The starting design was a 69-residue minibinder modelled against an integrase from Ralstonia, possibly a single domain of that protein. All structures and outcomes described here came from computation, and none was measured.

Target sequence: MNPMDELKKLMPAVELPQGDAVDLMQVAMLLADYDYARAMTLVAAMRSALMAGDLHSIDDIRFISVNVDGVQWKKPREVIEGVRIDRAELARWLASRDVNLPSTSPALRWVNRR

Starting binder sequence: QGDFYRLTKKQAKEVVAFKERHNLPATIKVVDKEGDYVTLLIEPKGSKEIRKKLRKIFHTLVMILKFRR

The two are predicted to dock like this:
């Protein structure tokens, strides 16, 4: 079985987050229905909004330094440790944006729940 | 260049098994350990086109493993 066929087999029904907070990478993938290019576009937009103060996160955004074999790498926190966003805050931001997402997405319904 | 993923030890083993099962041209290093979590550095090998495909594959796998039921 090739790797893409196995990924399709492993790609279960969308698991919705529990509670009022969601990981930035998690929600991007769920909203994008695991479409990598669309998810990464959404991640970039959310990071830009966080840096500009248009979107607020529970966890501080910052760069994390990682030393691998004497080489320093600087990576965004959301990639390494995760960055959580409150559901209501994300819903507010998404409503203010013209994001091209399927209106029937279970993840979008979860984000917009009362 | 490579991608970093913070995963549980179980999830990390599944990523390594997937890479080996499909003989994917990539290196996987454990660069940090904290409790039940490890941080993997995954570095695809090959042409620009091959590395792009591998990055997509590993990213998708990691997200499935982290957020499945």
């Amino acid at each position: 079985m090739n790797p893409m066929d196995e990924l399709k087999k492993l790609m279960p029904a969308v698991e919705l987050p529990q509670g009022d907070a969601v990981d930035l990478m998690q929600v991007a993938m769920l909203l994008a229905d695991y479409d990598y290019a669309r998810a990464m576009t959404l991640v970039a937009a959310m990071r830009s909004a966080l840096m500009a103060g248009d979107l607020h996160s529970i966890d501080d955004i910052r760069f994390i330094s990682v030393n691998v074999d004497g080489v320093q790498w600087k990576k965004p926190r959301e990639v390494i440790e995760g960055v959580r966003i409150d559901r209501a805050e994300l819903a507010r931001w998404l409503a203010s944006r013209d994001v091209n997402l399927p209106s029937t997405s279970p993840a979008l319904r979860w984000v917009n729940r009362r | 260049q490579g991608d970093f993923y913070r995963l549980t030890k179980k999830q990390a083993k599944e990523v390594v098994a997937f890479k080996e099962r499909h003989n994917l041209p990539a290196t996987i290093k454990v660069v940090d350990k904290e409790g039940d979590y490890v941080t993997l550095l995954i570095e695809p090998k090959g042409s620009k086109e091959i590395r792009k495909k591998l990055r997509k594959i590993f990213h998708t796998l990691v997200m499935i493993l982290k957020f499945r039921r």

The binder's second helix lay along a largely nonpolar surface. Its Ile57, Thr60, Leu61 and Ile64 surrounded target Leu7, while its Lys56, His59, Met63 and Phe67 faced a patch formed by target Met25, Gln26, Met29, Tyr36 and Met40. From the first helix, Phe18 also reached target Leu7, and Arg21 and His22 made polar bonds to target Glu6. The binder's strands brought Phe4, Val31 and Leu41 against target Val68 and paired Lys29 with target Asp69.

Each trial made changes to the parent sequence, the best binder obtained up to that point.

## Trial 1

The F4A/F18Y variant was set against the parent sequence, and its predicted binding was far inferior. No reliable pose emerged. On the first strand, Phe4 had lain among target Val66, Val68, Trp73, Lys75 and Ile80, a space alanine could hardly fill. Tyrosine added a hydroxyl where Phe18 had met target Pro3, Glu6 and Leu7. Either change could have been responsible.

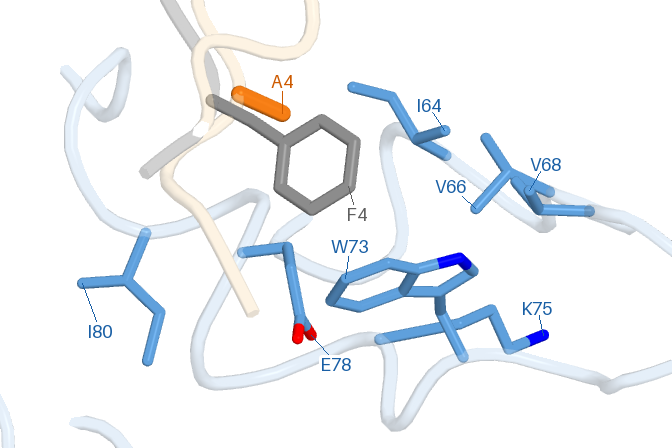
F4A near target Val66, Val68 and Trp73, with the old side chain gray, the new one orange and target residues blue. These views use one predicted model apiece and draw its polar contacts as dashes; the text follows the consensus of the predictions, so the two can differ.

## Trial 2

Q1D/F4D/F67R/R68V appeared severely detrimental to predicted binding, and the binder could not be placed with confidence. Gln1 had rested against target Trp73, Phe67 against target Gln26, and Arg68 had only grazed target Glu15. Exchanging both phenylalanines for charged residues probably cost nonpolar contact, especially beside the target valines.

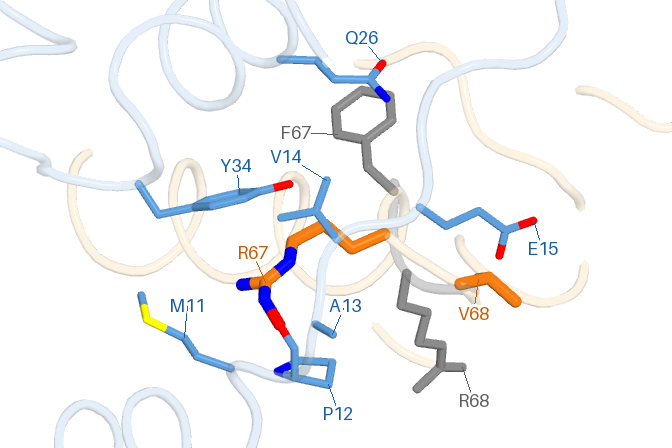
F67R and R68V near target Val14, Glu15 and Gln26.

## Trial 3

Compared with the parent sequence, R21M/M63R was predicted to bind much more weakly. The model settled on no dependable arrangement. Methionine could not maintain Arg21's salt bridge to target Glu6, and arginine brought a charge where Met63 had touched target Met25 and Met29. Both were plausible liabilities.

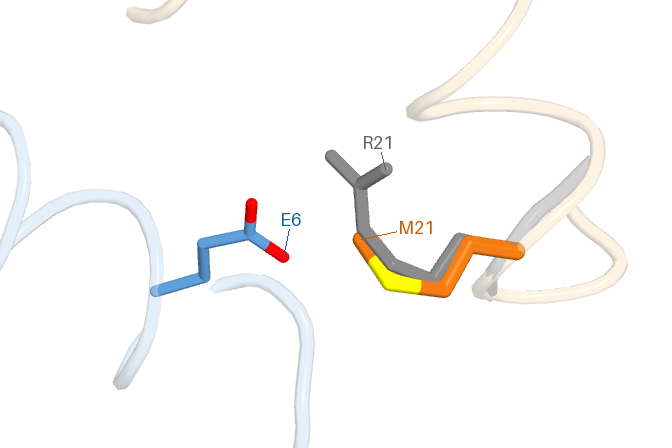
R21M beside target Glu6, with the variant laid onto the earlier design's pose.

## Trial 4

Owing to L61V/M63Y, the modelled complex weakened. On the second helix, Val61 still reached target Leu7, but Tyr63 lost target Met29 and merely brushed Met25. Binder His22 also parted from target Asn2. The tyrosine hydroxyl may have suited the methionine patch poorly, although the shorter, branched valine could have contributed.

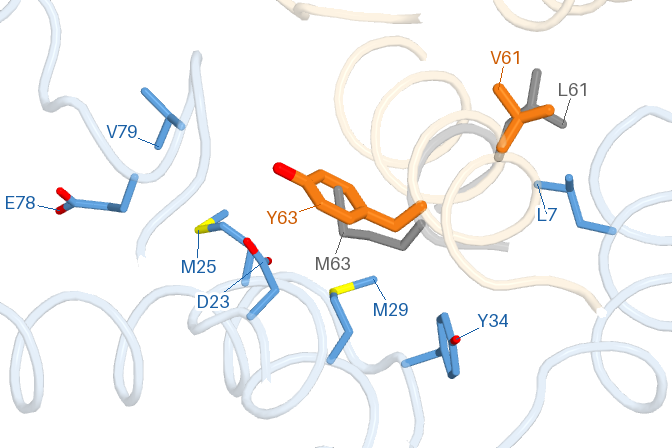
L61V and M63Y near target Leu7, Met25 and Met29.

## Trial 5

Against the parent sequence, the F4A/F67Y variant proved far inferior in predicted binding. Its placement was uncertain. Alanine again removed the ring beside target Val66 and Val68, this time while a hydroxyl was added to the ring facing target Gln26. Suspicion of position 4 grew, though the change had not been tested alone.

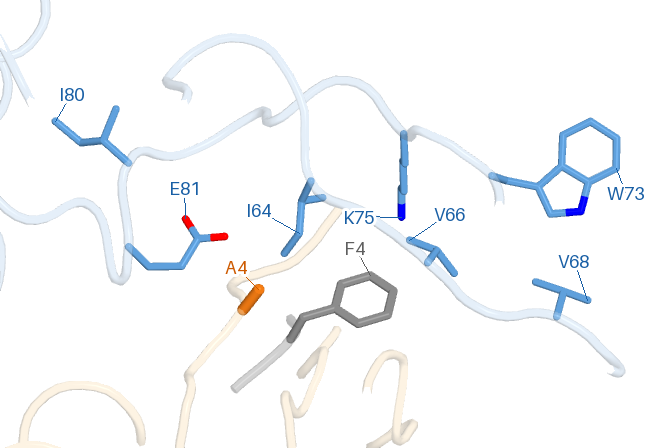
F4A near target Val66, Val68, Trp73 and Ile80.

## Trial 6

K56F appeared essentially inconsequential for predicted binding. Whereas Lys56 had touched target Tyr36, the phenylalanine also reached Met25 and Met40, and the pose shifted. Binder Val31 and Asp32 gained hydrogen bonds to the backbone of target Asp69 and Gly70, respectively. However, binder Phe4 left target Trp73 and Ile80, and the salt bridge from binder Lys29 broke. Gains and losses seemed to cancel, and the parent sequence was kept.

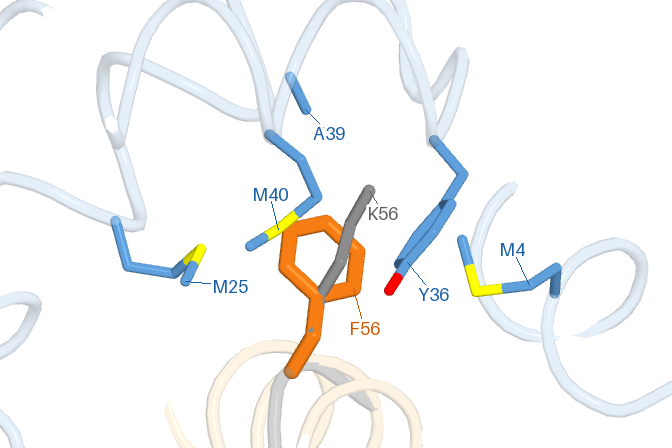
K56F near target Met25, Tyr36 and Met40, with the old binder laid onto the new pose.

## Trial 7

For F4E/F18M versus the parent sequence, the prediction was much weaker binding. No trustworthy pose was obtained. Glutamate introduced a charge at the site lined by target Val66, Val68 and Ile80, while methionine replaced the flat ring beside target Pro3 and Leu7 with a flexible chain. Their separate costs could not be distinguished.

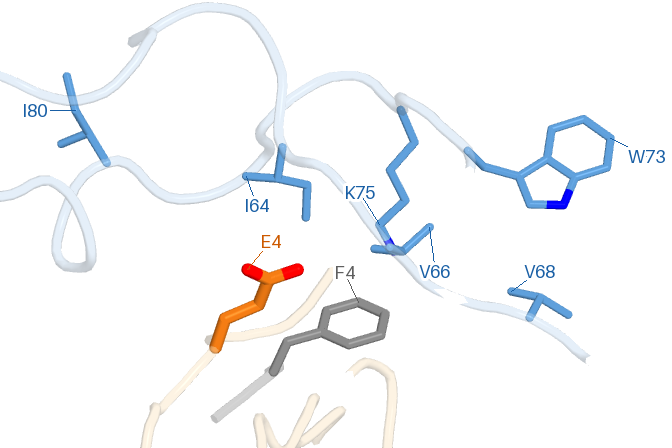
F4E near target Val66, Val68, Lys75 and Ile80.

## Trial 8

With R6Y/R21K/V31N/F67T, the computed complex weakened. Several contacts nevertheless looked favorable. Tyr6 leaned more fully on target Ile80 and Glu81, and Lys21 preserved the salt bridge to target Glu6. Thr67 touched target Val14, Gln26 and Leu30, hydrogen bonding to Tyr34 and, through its backbone, to Glu15. Asn31, however, only skimmed target Val68, where valine had sat closely. The new polar bonds may not have repaid the loss of nonpolar side chains.

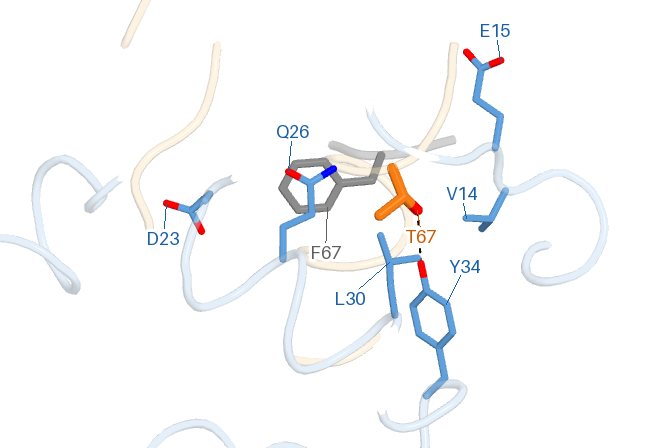
F67T near target Val14, Glu15, Gln26 and Tyr34.

## Trial 9

The Q1I/F4Y/I57R/F67Y variant was weighed against the parent sequence, and its expected binding was far inferior. No convincing complex formed in the model. Arginine put a charge where Ile57 had met target Pro3, Met4 and Leu7, a likely mismatch. The accompanying isoleucine, replacing a contact with target Trp73, and the two tyrosines could not be judged separately.

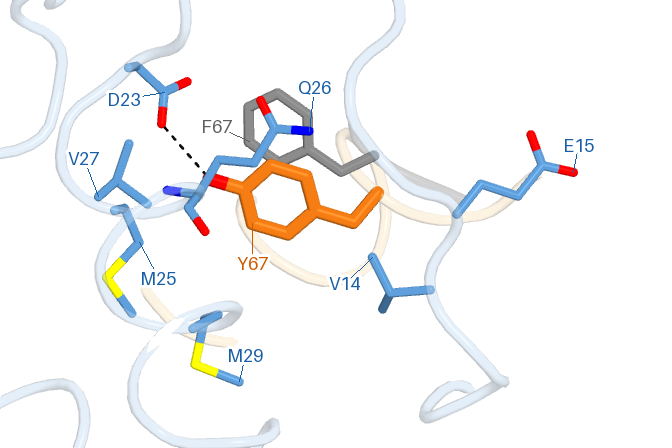
F67Y near target Val14, Asp23, Met25 and Gln26.

## Trial 10

L61I appeared highly detrimental to predicted binding, leaving no well-defined pose. Leu61 had contacted only target Leu7, which did little to explain so large an effect. Isoleucine has the same size but branches next to the backbone, as valine does, and that shape may have fitted this helical position poorly.

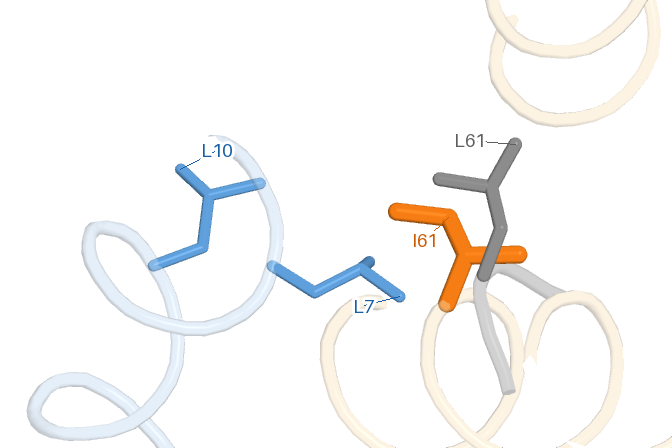
L61I near target Leu7 and Leu10.

## Trial 11

Relative to the parent sequence, T60L was predicted to bind more strongly. Thr60, in the middle of the second helix, had touched only target Leu7. Leucine kept that contact and extended to target Met4, Met29 and Tyr36. A longer, wholly nonpolar side chain apparently filled space that threonine had left open. The variant became the parent sequence.

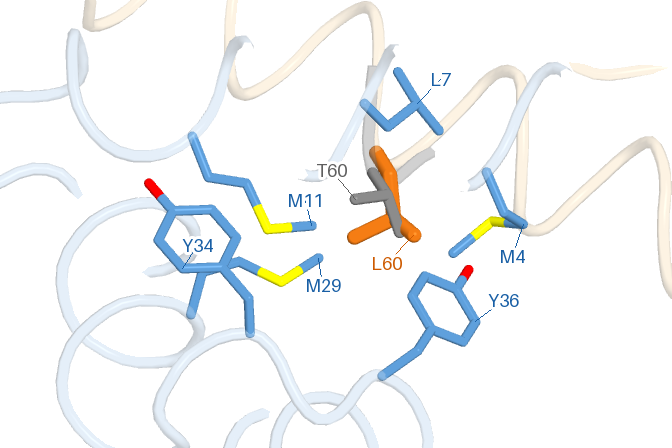
T60L among target Met4, Leu7, Met29 and Tyr36.

## Trial 12

Owing to F18Y/L41F/E43R/F67I, the predicted complex weakened greatly. Tyr18 added a hydrogen bond to the backbone of target Pro3, Phe41 reached target Trp73, and Arg43 formed a salt bridge with target Asp69. Ile67 gained target Leu30 and Tyr34 but surrendered Asp23 and a backbone hydrogen bond to Glu15 that Phe67 made in this parent sequence. Binder Ile57 also lost target Pro3 and Met4. The additions may have come at the expense of the second helix's fit.

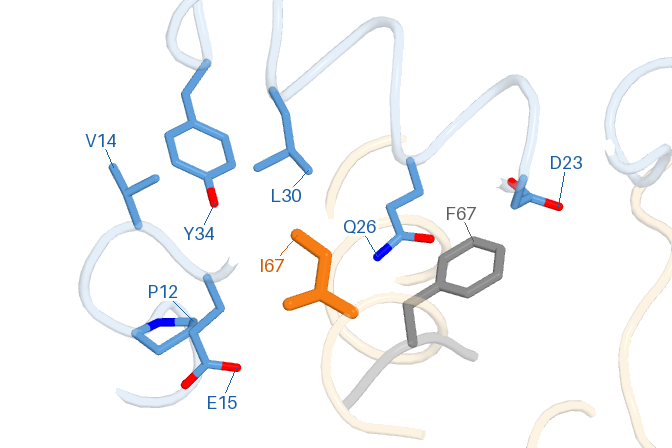
F67I near target Glu15, Gln26, Leu30 and Tyr34.

## Trial 13

When the K56M/M63F variant was set against the parent sequence, its modelled binding was superior. Met56 retained target Tyr36 and added Met4, which binder Leu60 relinquished. Phe63 kept target Met25 and Met29 while spreading to Met11, Val14, Gln26 and Tyr34. A ring without tyrosine's hydroxyl seemed well matched to this hydrophobic hollow, although the gain belonged to the pair. Both changes were carried forward.

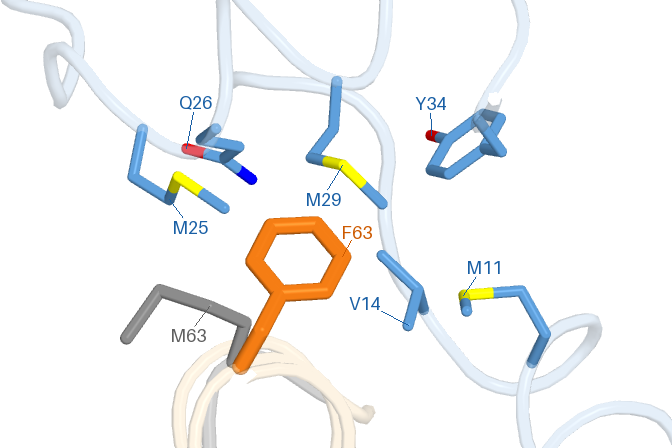
M63F among target Met11, Val14, Met25 and Met29.

## Trial 14

R6Y/L41H/K66E/R69W appeared very damaging to predicted binding. The binder's position became indeterminate. In this parent sequence, Arg6 had formed a salt bridge with target Glu81, and Lys66 had lain just within reach of it. Removing the first charge and reversing the second plausibly disfavored that approach. Histidine also made the contact with target Val68 more polar, and tryptophan replaced the arginine beside target Glu15.

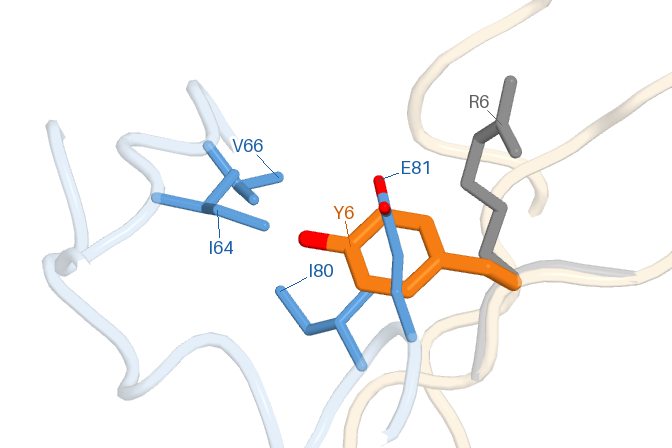
R6Y near target Ile80 and Glu81, with the variant laid onto the earlier design's pose.

## Trial 15

M56F, compared with the parent sequence, gave much weaker predicted binding. The ring touched target Met4 and Tyr36, as methionine had, but its neighbors rearranged. Binder His59 lost target Met25 and Met40, and binder Leu60 lost target Tyr36, despite small gains elsewhere. Phenylalanine had been tolerated here in trial 6, so it may have become too rigid or bulky only once Leu60 and Phe63 occupied the interface.

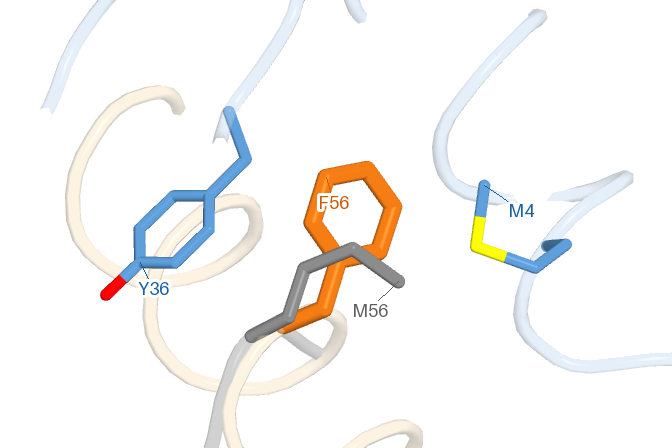
M56F beside target Met4 and Tyr36.

## Trial 16

Through K29R/K53E/H59F/V62D, the modelled complex strengthened. Phe59 gave up histidine's contact and hydrogen bond with target Tyr36, kept Met25 and Met40, and reached Val43. Arg29 maintained the salt bridge to target Asp69, Glu53 made no persistent contact, and Asp62 only grazed target Met25. Binder Leu60 also picked up target Met4 and Met11. The more hydrophobic ring was a plausible contributor but was not isolated, and all four changes entered the parent sequence.

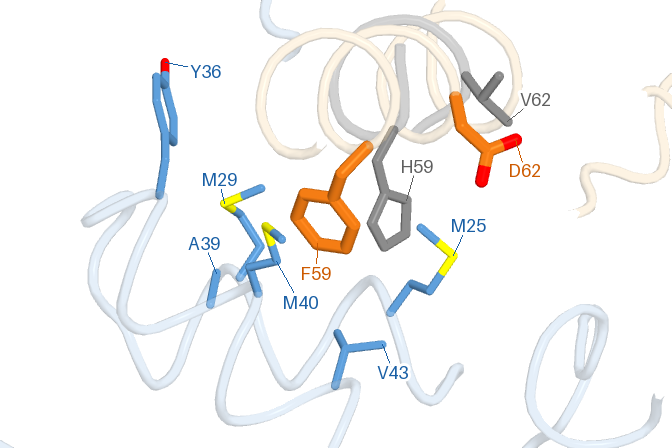
H59F and V62D near target Met25, Met40 and Val43.

## Trial 17

The F59L/L61H variant was compared with the parent sequence, and its predicted binding was inferior. Leu59 held target Met25 and Met40 but fell short of Val43, and binder Met56 lost target Ala37. His61 still touched target Leu7, though with a polar ring. Both changes probably reduced nonpolar burial, and the parent sequence stood.

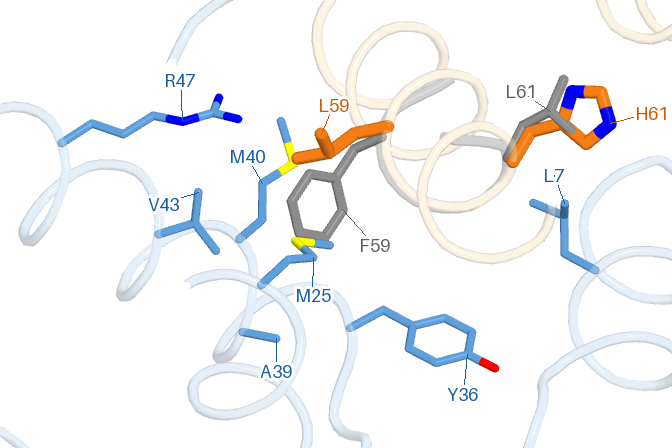
F59L and L61H near target Leu7, Met25, Met40 and Val43.

## What the target favored

The best design came from trial 16. It carried K29R/K53E/K56M/H59F/T60L/V62D/M63F, had a confidently modelled interface, and was predicted to bind far better than the starting design.

Final binder sequence: QGDFYRLTKKQAKEVVAFKERHNLPATIRVVDKEGDYVTLLIEPKGSKEIRKELRMIFFLLDFILKFRR

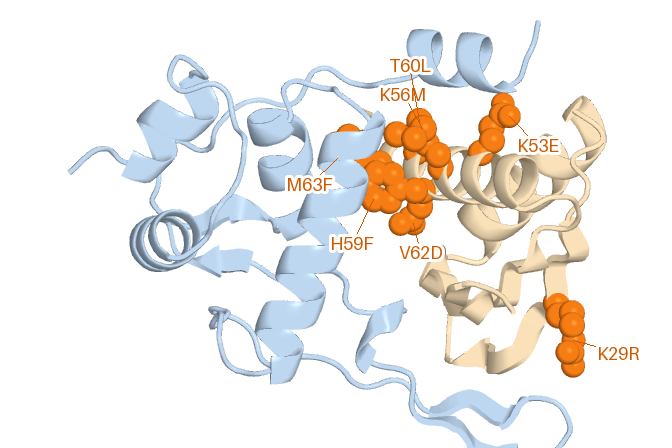
The whole final complex, with the target pale blue, the binder pale orange and side chains that differ from the start as orange spheres.

The predictions favored a continuous nonpolar face on the binder's second helix. Ile57, Leu60, Leu61 and Ile64 enclosed target Leu7, with leucine preferred to threonine at 60 and to isoleucine at 61 in single changes. Phenylalanines at 59 and 63 covered the target's methionine-rich patch, and flexible Met56 suited the space beside target Tyr36.

Around that face, the favored designs retained Phe4 and Val31 against the target's valine-bearing strand, Phe18 beside target Pro3, and Phe67 beside target Gln26. Every variant replacing one of these fared worse, though always with other changes present. Positive side chains at binder positions 21 and 29 complemented target Glu6 and Asp69.

The predictions argued against charges or hydroxyls within the nonpolar contacts, early branching at position 61, and a ring at 56 once its neighbors had grown. Added hydrogen bonds and salt bridges were of little use where the hydrophobic fit suffered.